User: The target is a Tat pathway signal sequence domain protein from Streptomyces.

Target sequence: MRKFTRRAAVAAVAATAALGFSAASASATSAVTWTVTPGGAFSADAANPTLSVPNADLFCDSSSAAGTLKTGSGNAGAGLGSINNLTFSGCSLAGISFSVDVSSPLSINAESVDPNNPNRVIGTISGITASISDADGLCTASFAGPGGGNATVTGYFDNSTHQLVVNGGNLQATEADCLGLINAGDSATFNAAYDTDPAQTITAD

Starting antibody Fv, numbered sequentially along each chain: VH: EVQLVESGGGLVQPGGSLRLSCATSGYTSRDYIIHWVRQAPGKGLEWVASIWFGRGITNYNQRFKGRFTISLDKSKRTAYLQMNSLRAEDTAVYYCASEKSLVLAYWGQGTLVTVSS VL: DIQMTQSPSSLSASVGDRVTITCRASQSLLYKKKYLLHWYQQKPGKAPKVLISYASKLQSGVPSRFSGSGSGTDFTLTISSLQPEDFATYYCQHRNIQEFTFGQGTKVEIK

Co-folded model of the target and the binder:
């Protein structure tokens, strides 16, 4: 499992002891808190989101998200925001047009500032299950996390572009009947960059 | 509207090489499959190869193994058929075609390849 | 590889006749609840045009005198009342992810 739950919150407690883990993480001492400006209700749009499996790419023309972010300072990273509606348009796989259904609500979680790029906040979107189908019944597939639980996708929020970027995670096909293009157990990688409106800024306290 | 336009056909000597082009336009989807299908004079349709526009996954008719190569230039939305070691029996009209729901719904008008001394 | 055999190779018929063309596959073409078999019409000098998809689904704009039937390995294209514009060659075709196979064609001549 990729480190979707990071404890590389810097400088603390890791040997948390030596440095007292002063910038402290998941819980007590080292829990990083976050400031979101403006926060509140937001929408976000992505062009050309893509889901890749070993034998195929699923392309969509666009995706739209609507949700909320906590506002102001002192906010926990876990559940920093939510996505209450997530839709996909113009989706296809191997010339087969399909529709996408995604679970809601989804949680937006901030974990740490990227030590190599201070404009980026590393985080996740959790609570994900999804399914695809086409009108002719040629292809159906379901996606979830390992063991059929909710999936988590990983990425970062970029303060320089005000984008929520997704490029990793633990999605897997759990059921599939799709001409061998998608098979149960396939790892799936979602790539998308969502432009927030109003533009959001997420910084560590 | 979806359109496919073949080009690059012509006269070539046996043992020679030729590259056909299939320019595609009008797709709203970023993924589609481009096929080459040929028809020798007075004969039936014969599938040659396919390539997926997205990942570039290729499939070939085993009869052409090693002699024909399908490829893609995504920036030009153009597929190519490189034909090597051509023989007289490769004389045919070469069509490009693409799918909608696994059916060859879109066809170009074809380009003639003549292999003759 | 799946082999596709059409019968007859050619036929002549009068306007108004019922025409039946058969396609036999070397193995079942069933995937889930659909047969992955399609019928195409090709007029002289033209690219092929799809008539019937998935054994029996009539394509938009195709006259209702055309129909498809069959299951497993045996499939039929029927023209219920042949018209002068139906002079053409007809192909069955199988498709899965890795294979494309056309039948050898049936030429229909009207007289």
């Amino acid at each position: 499992m990729r480190k979707f739950t990071r404890r590389a919150a810097v400088a603390a407690v890791a040997a948390t002891a030596a440095l007292g883990f002063s910038a402290a993480s998941a819980s007590a001492t080292s829990a990083v808190t976050w400031t979101v400006t403006p926060g509140g209700a937001f929408s976000a749009d992505a062009a050309n989101p893509t889901l890749s499996v070993p034998n195929a790419d699923l392309f969509c023309d666009s995706s739209s998200a609507a949700g909320t972010l906590k506002t102001g300072s002192g906010n926990a990273g876990a559940g920093l925001g939510s996505i209450n509606n997530l839709t996909f348009s113009g989706c296809s796989l191997a010339g087969i047009s399909f529709s996408v259904d995604v679970s809601s609500p989804l949680s937006i979680n901030a974990e740490s500032v990227d030590p190599n790029n201070p404009n980026r906040v590393i985080g996740t979107i959790s609570g994900i299950t999804a399914s695809i189908s086409d009108a002719d019944g040629l292809c159906t597939a379901s996606f979830a996390g390992p063991g059929g639980g909710n999936a988590t996708v990983t990425g970062y929020f970029d303060n320089s572009t005000h984008q929520l970027v997704v490029n990793g995670g633990n999605l897997q096909a759990t059921e599939a009947d799709c001409l061998g293009l998608i098979n149960a157990g396939d790892s799936a990688t979602f790539n998308a960059a969502y432009d927030t409106d109003p533009a959001q800024t997420i910084t560590a306290d | 509207e979806v359109q496919l336009v073949e080009s690059g056909g012509g006269l070539v000597q046996p043992g020679g090489s030729l590259r056909l082009s299939c320019a595609t336009s009008g797709y709203t989807s970023r993924d589609y499959i481009i096929h080459w299908v040929r028809q020798a004079p007075g004969k039936g349709l014969e599938w040659v190869a396919s390539i997926w526009f997205g990942r570039g996954i290729t499939n070939y008719n085993q009869r052409f193994k090693g002699r024909f190569t399908i490829s893609l230039d995504k920036s030009k939305r153009t597929a190519y058929l490189q034909m090597n070691s051509l023989r007289a029996e490769d004389t045919a009209v070469y069509y490009c075609a693409s799918e909608k729901s696994l059916v060859l719904a879109y066809w170009g008008q074809g380009t003639l390849v003549t292999v003759s001394s | 590889d799946i082999q596709m055999t059409q019968s007859p190779s050619s036929l002549s018929a009068s306007v108004g006749d019922r025409v039946t063309i058969t396609c036999r596959a070397s193995q079942s073409l069933l995937y889930k609840k659909k047969y992955l078999l399609h019928w195409y019409q090709q007029k002289p000098g033209k690219a092929p045009k799809v008539l019937i998809s998935y054994a029996s689904k009539l394509q938009s704009g195709v006259p209702s005198r055309f129909s498809g039937s069959g299951s497993g390995t045996d499939f039929t294209l029927t023209i219920s009342s042949l018209q002068p514009e139906d002079f053409a060659t007809y192909y069955c075709q199988h498709r899965n992810i890795q294979e494309f196979t056309f039948g050898q064609g049936t030429k229909v001549e009207i007289k």

Expert: All structures and binding effects here come from computation rather than measurement.

User: What does heavy-chain R55Y do?

Expert: Predicted binding is much weaker. Arg55, in CDR-H2, forms a salt bridge with target Asp57 and hydrogen bonds to the target backbone at Val53, Pro54 and Ala56. Tyrosine rests against target Ser52 and Asp57, with a backbone hydrogen bond to the latter, but loses arginine's polar links, which probably explains the drop.

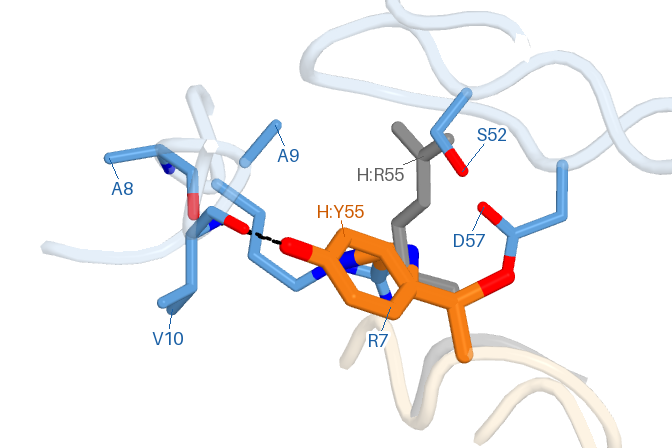
Heavy-chain R55Y, with the old binder laid onto the new pose, shows the old side chain in gray, the new in orange and target residues, including Ser52 and Asp57, in blue. Here and below, any dashes link polar atoms that lie close in one sampled model; the text follows the consensus of the predictions, so the two can differ.

User: What about heavy-chain D31E/I33S/S101T with light-chain K34R?

Expert: This step comes out behind in the prediction. In CDR-H1, Glu31 loses aspartate's hydrogen bond to the backbone of target Ala94 and brings its negative charge near target Asp57, while Ser33 gives up contact with Ala94. Thr101 in CDR-H3 loses a backbone hydrogen bond to target Gly95. These costs apparently outweigh light-chain Arg34's new salt bridge to target Asp136.

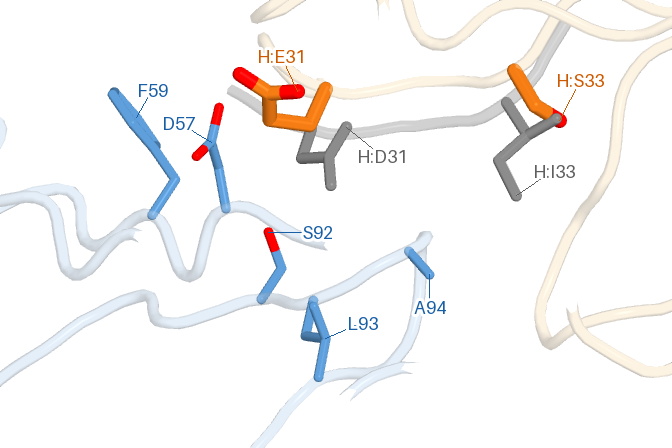
Heavy-chain D31E/I33S is shown with target Asp57, Phe59 and Ala94.

User: And heavy-chain R55V/S101I?

Expert: The pair is predicted to be very damaging. Val55 still touches target Ala56 and Asp57 but cannot supply arginine's salt bridge or hydrogen bonds. Ile101 trades the bond to target Gly95 for nonpolar contact with Ile96 and Leu138, while heavy-chain Leu102 loses its hold on Ile96.

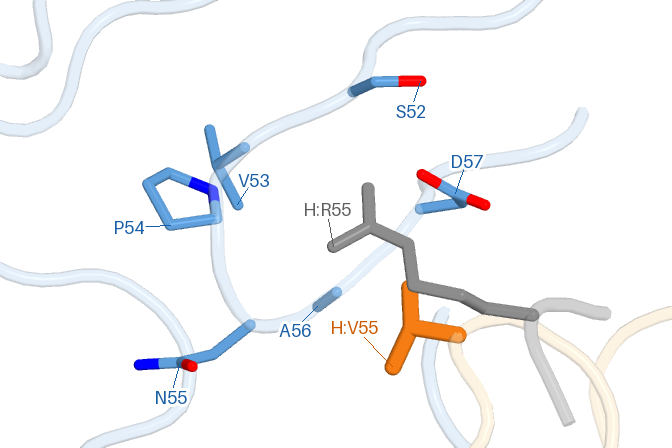
Heavy-chain R55V appears beside target Ser52 through Asp57.

User: How does heavy-chain R55E fare with light-chain K34M?

Expert: Predicted binding is reduced. Glu55 hydrogen bonds to the backbone of target Asp57, but sets a like charge where the salt bridge was. Met34, in CDR-L1, keeps contact with target Leu138 and loses Asp136. Both replacements remove a positive charge beside an aspartate, a plausible cost.

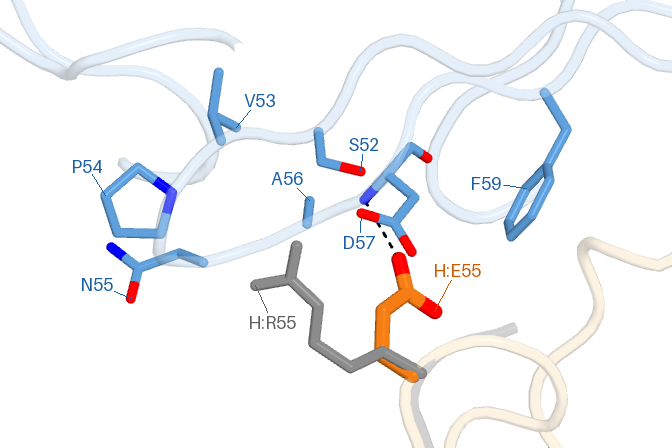
Heavy-chain R55E is drawn with target Ser52 through Asp57 and Phe59.

User: What happens with heavy-chain R55I and light-chain I97R?

Expert: The design falls far behind in the prediction. Ile55, like valine, lies against target Ala56 and Asp57 without the polar bonds. Arg97 in CDR-L3 retains contact with target Leu179 and Leu181 and adds Gly180, though a charge may suit that nonpolar patch poorly. Light-chain Lys57 also loses its salt bridge to target Asp136.

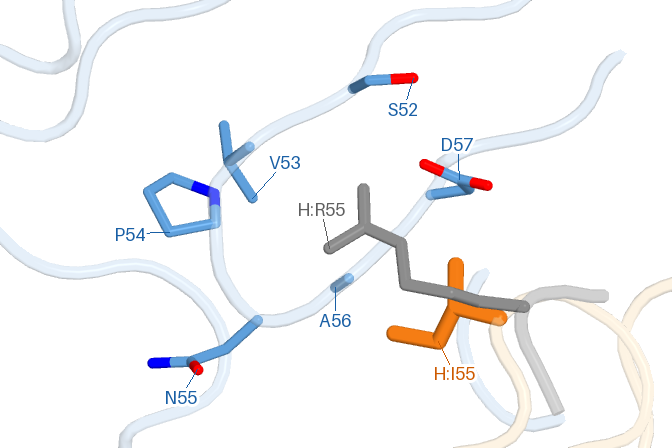
Heavy-chain R55I is shown beside target Ser52 through Asp57.

User: And heavy-chain T28I/R55K?

Expert: Predicted binding is essentially unchanged, so the starting design remains the current lead. Lys55 preserves the salt bridge to target Asp57 and the hydrogen bond to Val53's backbone, suggesting that this site wants a long, positive side chain. In CDR-H1, Thr28 only grazes target Asp61, and isoleucine makes no lasting contact.

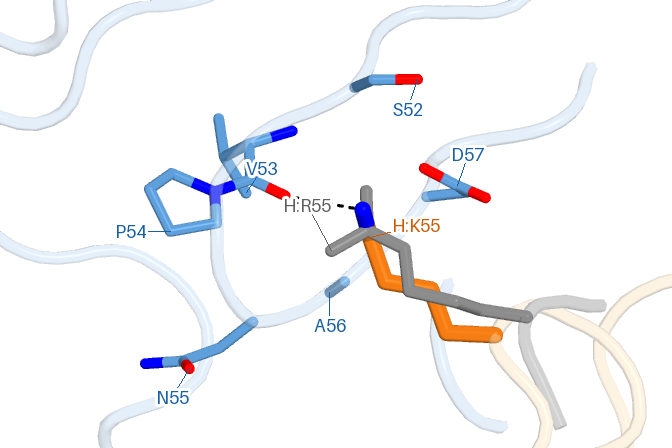
Heavy-chain R55K appears with target Ser52 through Asp57.

User: What about heavy-chain T28A alone?

Expert: It is predicted to be tolerated, without a gain, and is not kept. Alanine gives up threonine's marginal contact with target Asp61, while heavy-chain Asp31 picks up target Leu93. Position 28 seems to contribute little.

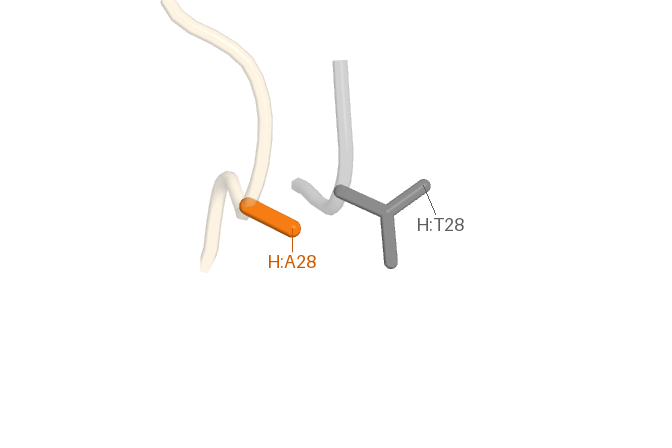
Heavy-chain T28A is shown with no target residue near enough to draw.

User: What does heavy-chain S29D/S101G do?

Expert: The prediction puts it about level, and the current lead stays. Asp29 in CDR-H1 loses serine's hydrogen bond to target Ser92, and Gly101 loses the backbone bond to target Gly95. Light-chain Lys34 gains a salt bridge to target Asp136, which may compensate.

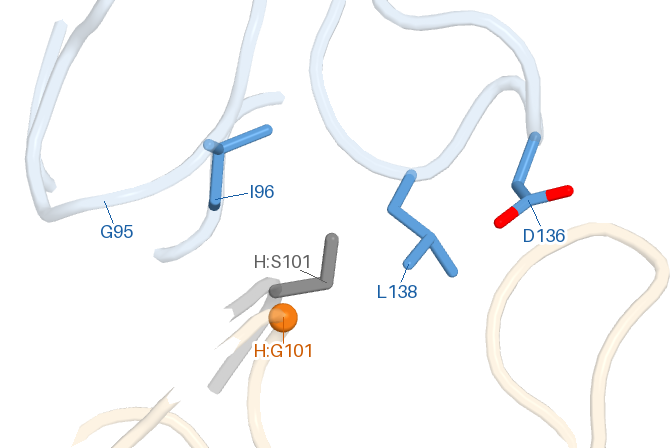
Heavy-chain S101G is drawn with target Gly95, Ile96, Asp136 and Leu138.

User: How about heavy-chain W52L/R55K?

Expert: Predicted binding is stronger, and this becomes the current lead. Leu52 in CDR-H2 keeps tryptophan's contacts with target Ala56 and Ala94 but no longer reaches Leu181, while Lys55 holds the salt bridge to target Asp57. In the light chain, Lys34 takes over from Lys57 in pairing with target Asp136. Since R55K came out level alongside T28I, the smaller leucine may be what helps, but it is not tested alone.

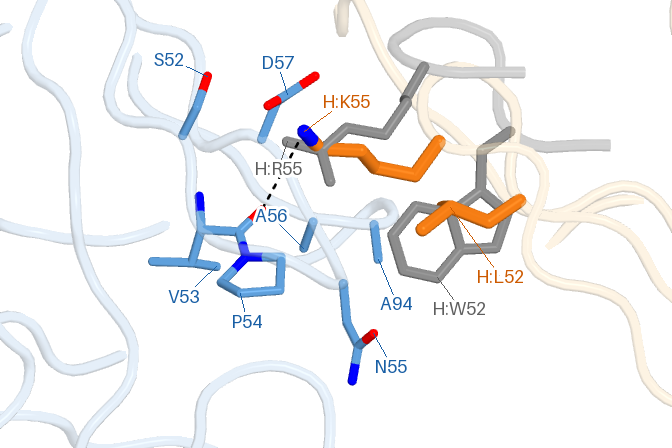
Heavy-chain W52L/R55K appears with target Ser52 through Asp57 and Ala94.

User: And heavy-chain D31W with light-chain K32Q?

Expert: Predicted binding is greatly reduced. In the current lead, Asp31 touches target Phe59, while Lys32 in CDR-L1 forms a salt bridge with target Asp177 and hydrogen bonds to Thr140 and the backbone of Gly137 and Asp177. The variant cannot be placed reliably, so its contacts are unknown. Either the added bulk or the lost charges could be responsible.

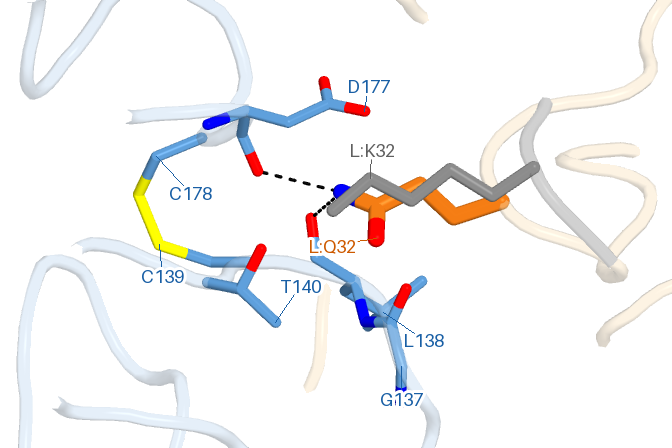
Light-chain K32Q is shown with target Gly137, Thr140 and Asp177.

User: What does heavy-chain G54S change?

Expert: Predicted binding stays about the same. Glycine at this CDR-H2 position has no stable contact, and serine reaches target Phe59, apparently to little effect. The current lead keeps glycine.

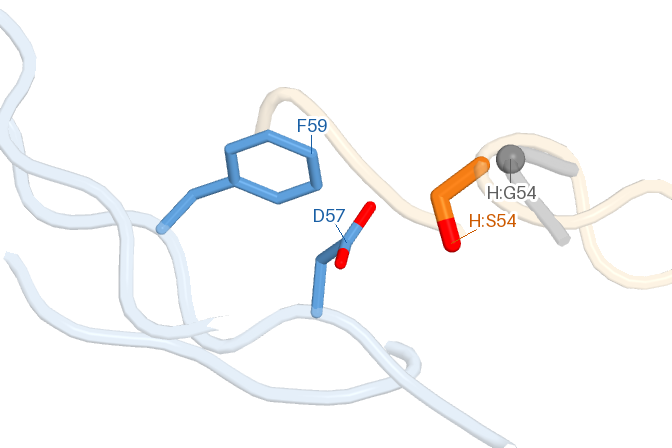
Heavy-chain G54S is drawn beside target Asp57 and Phe59.

User: What about heavy-chain S101H with light-chain K57R?

Expert: This step is predicted to be advantageous, and both replacements are carried forward. His101 keeps the backbone hydrogen bond to target Gly95, which threonine, isoleucine and glycine lost, and adds contact with Ile96. Arg57 in CDR-L2 forms a salt bridge with target Asp136, where the current lead's lysine had no persistent contact. Either or both could supply the gain.

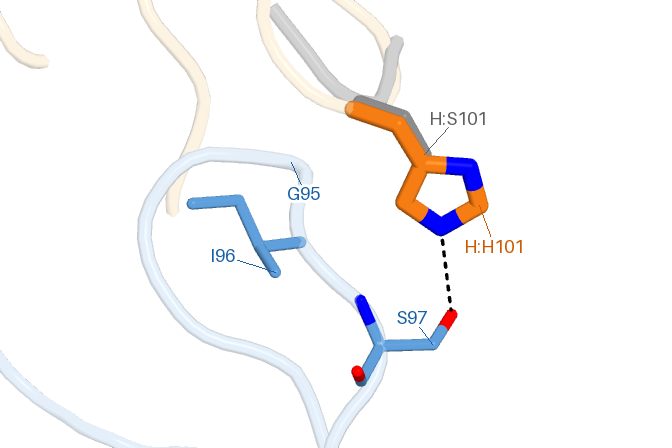
Heavy-chain S101H appears with target Gly95, Ile96 and Ser97.

User: And heavy-chain S29I?

Expert: It comes out level in the prediction and is not adopted. Isoleucine leans on target Ser92 instead of hydrogen bonding to it, again suggesting that this bond is dispensable.

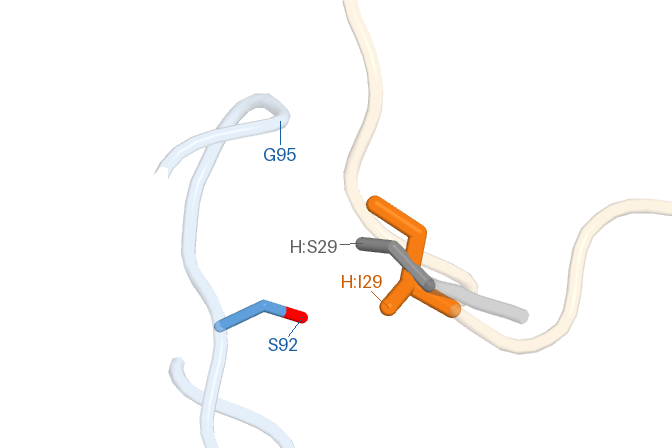
Heavy-chain S29I is shown with target Ser92 and Gly95.

User: How does heavy-chain D31M/L52W fare?

Expert: Predicted binding is far weaker. Asp31 in the current lead hydrogen bonds to the target backbone at Asp57 and, through its own backbone, at Ala94 and Gly95. Methionine touches target Ala56, Asp57 and Phe59 but makes none of those bonds. Trp52 regains target Leu181 and loses Ala56. The missing hydrogen bonds are a likely cost, though the returning tryptophan may share the blame.

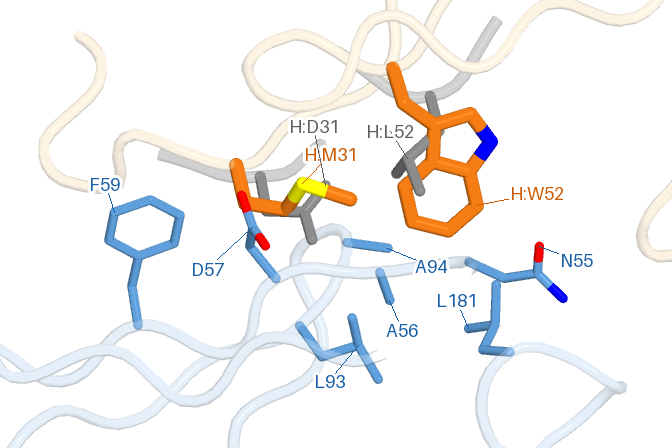
Heavy-chain D31M/L52W is drawn with target Ala56, Asp57, Phe59, Ala94 and Leu181.

User: What happens with heavy-chain Y32G?

Expert: Predicted binding is improved, making this the current lead. Tyrosine and glycine alike only skim target Ala94 and Gly95, so direct contact does not explain it. Next door in CDR-H1, Arg30 gains a salt bridge to target Asp61, and both Arg30 and Asp31 gain hydrogen bonds to target Ser92, though Asp31 loses its bond to target Asp57. Glycine may let the loop settle differently.

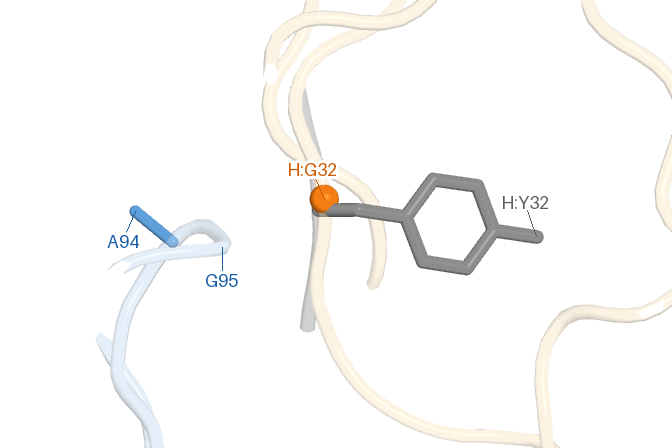
Heavy-chain Y32G appears beside target Ala94 and Gly95.

User: And heavy-chain R30N with light-chain R57Y?

Expert: That combination is predicted to be damaging. Asn30 still touches target Phe59 but loses the salt bridge to Asp61 and the hydrogen bonds to Gly90 and Ser92. Tyr57 loses the pairing with target Asp136. Each replacement takes a positive partner from a target aspartate, which probably explains the decline.

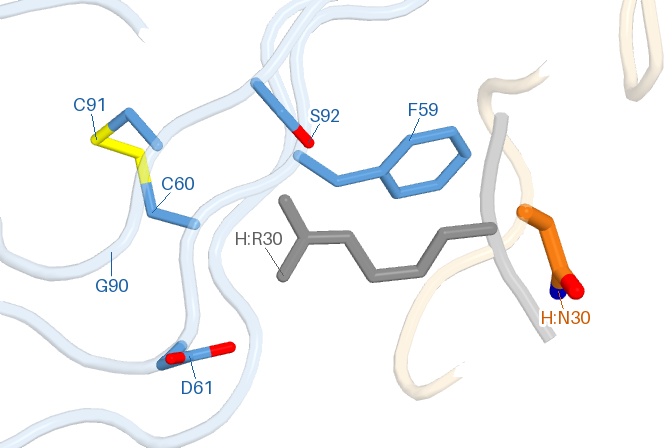
Heavy-chain R30N is shown with target Phe59, Asp61, Gly90 and Ser92.

User: What about heavy-chain G54S/E99D with light-chain K32R/I97V?

Expert: This step comes out ahead in the prediction, and all four replacements are kept. Ser54 adds contact with target Asp57 and Phe59, while Asp99 in CDR-H3, like glutamate, only brushes target Ala94 and Gly95. Arg32 preserves lysine's network around target Asp177 and also lies against Thr140. Val97 touches target Leu181 as well as Leu179, and neighboring light-chain Gln98 gains a hydrogen bond to Leu179's backbone. G54S alone was neutral on an earlier lead, and no single replacement can be credited.

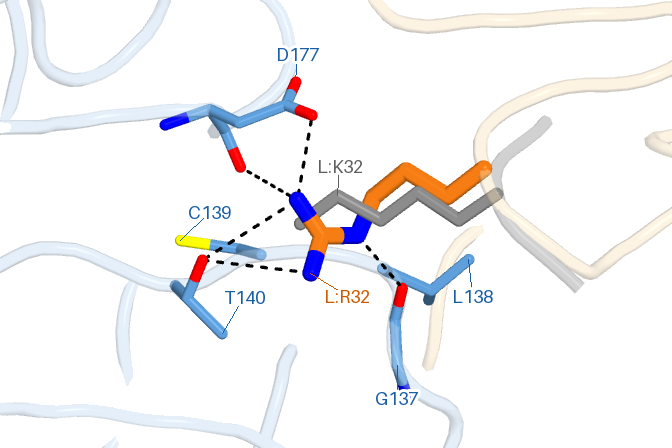
Light-chain K32R is drawn with target Gly137, Leu138, Thr140 and Asp177.

User: Which design is best overall?

Expert: The one from that step, with predicted binding far stronger than at the start and a confidently modelled interface. It carries heavy-chain Y32G/W52L/G54S/R55K/E99D/S101H and light-chain K32R/K57R/I97V.

Final sequences: VH: EVQLVESGGGLVQPGGSLRLSCATSGYTSRDGIIHWVRQAPGKGLEWVASILFSKGITNYNQRFKGRFTISLDKSKRTAYLQMNSLRAEDTAVYYCASDKHLVLAYWGQGTLVTVSS VL: DIQMTQSPSSLSASVGDRVTITCRASQSLLYRKKYLLHWYQQKPGKAPKVLISYASRLQSGVPSRFSGSGSGTDFTLTISSLQPEDFATYYCQHRNVQEFTFGQGTKVEIK

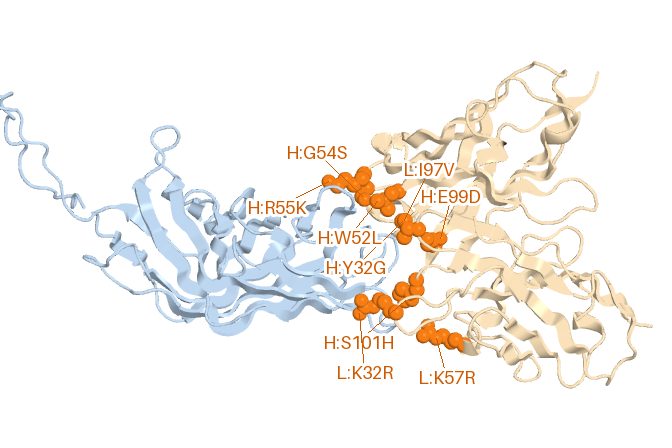
The whole final complex shows the target in pale blue and the binder in pale orange, with side chains that differ from the start as orange spheres.

User: So what does this target want from a binder?

Expert: The predictions favor long, positive side chains facing its aspartates: lysine or arginine at heavy-chain 55 for target Asp57, heavy-chain Arg30 for target Asp61, light-chain Arg57 for target Asp136, and arginine or lysine at light-chain 32 for target Asp177.

They also favor hydrogen bonds along the target loop from Ser92 to Gly95, supplied by heavy-chain Asp31 and His101, with glycine at heavy-chain 32. Nonpolar and aromatic side chains cover the remaining surface. Heavy-chain Ile33 and Leu52 meet target Ala94, while heavy-chain Leu102 and light-chain Tyr31, Tyr54 and Val97 share the patch of target Leu138, Leu179 and Leu181, though several of these positions are never varied.

Heavy-chain 28 and 29 appear permissive. The predictions argue against uncharged or acidic residues at heavy-chain 55 and, with less certainty because those replacements came in groups, against larger side chains at heavy-chain 31 or removing the other positive partners of the target's aspartates.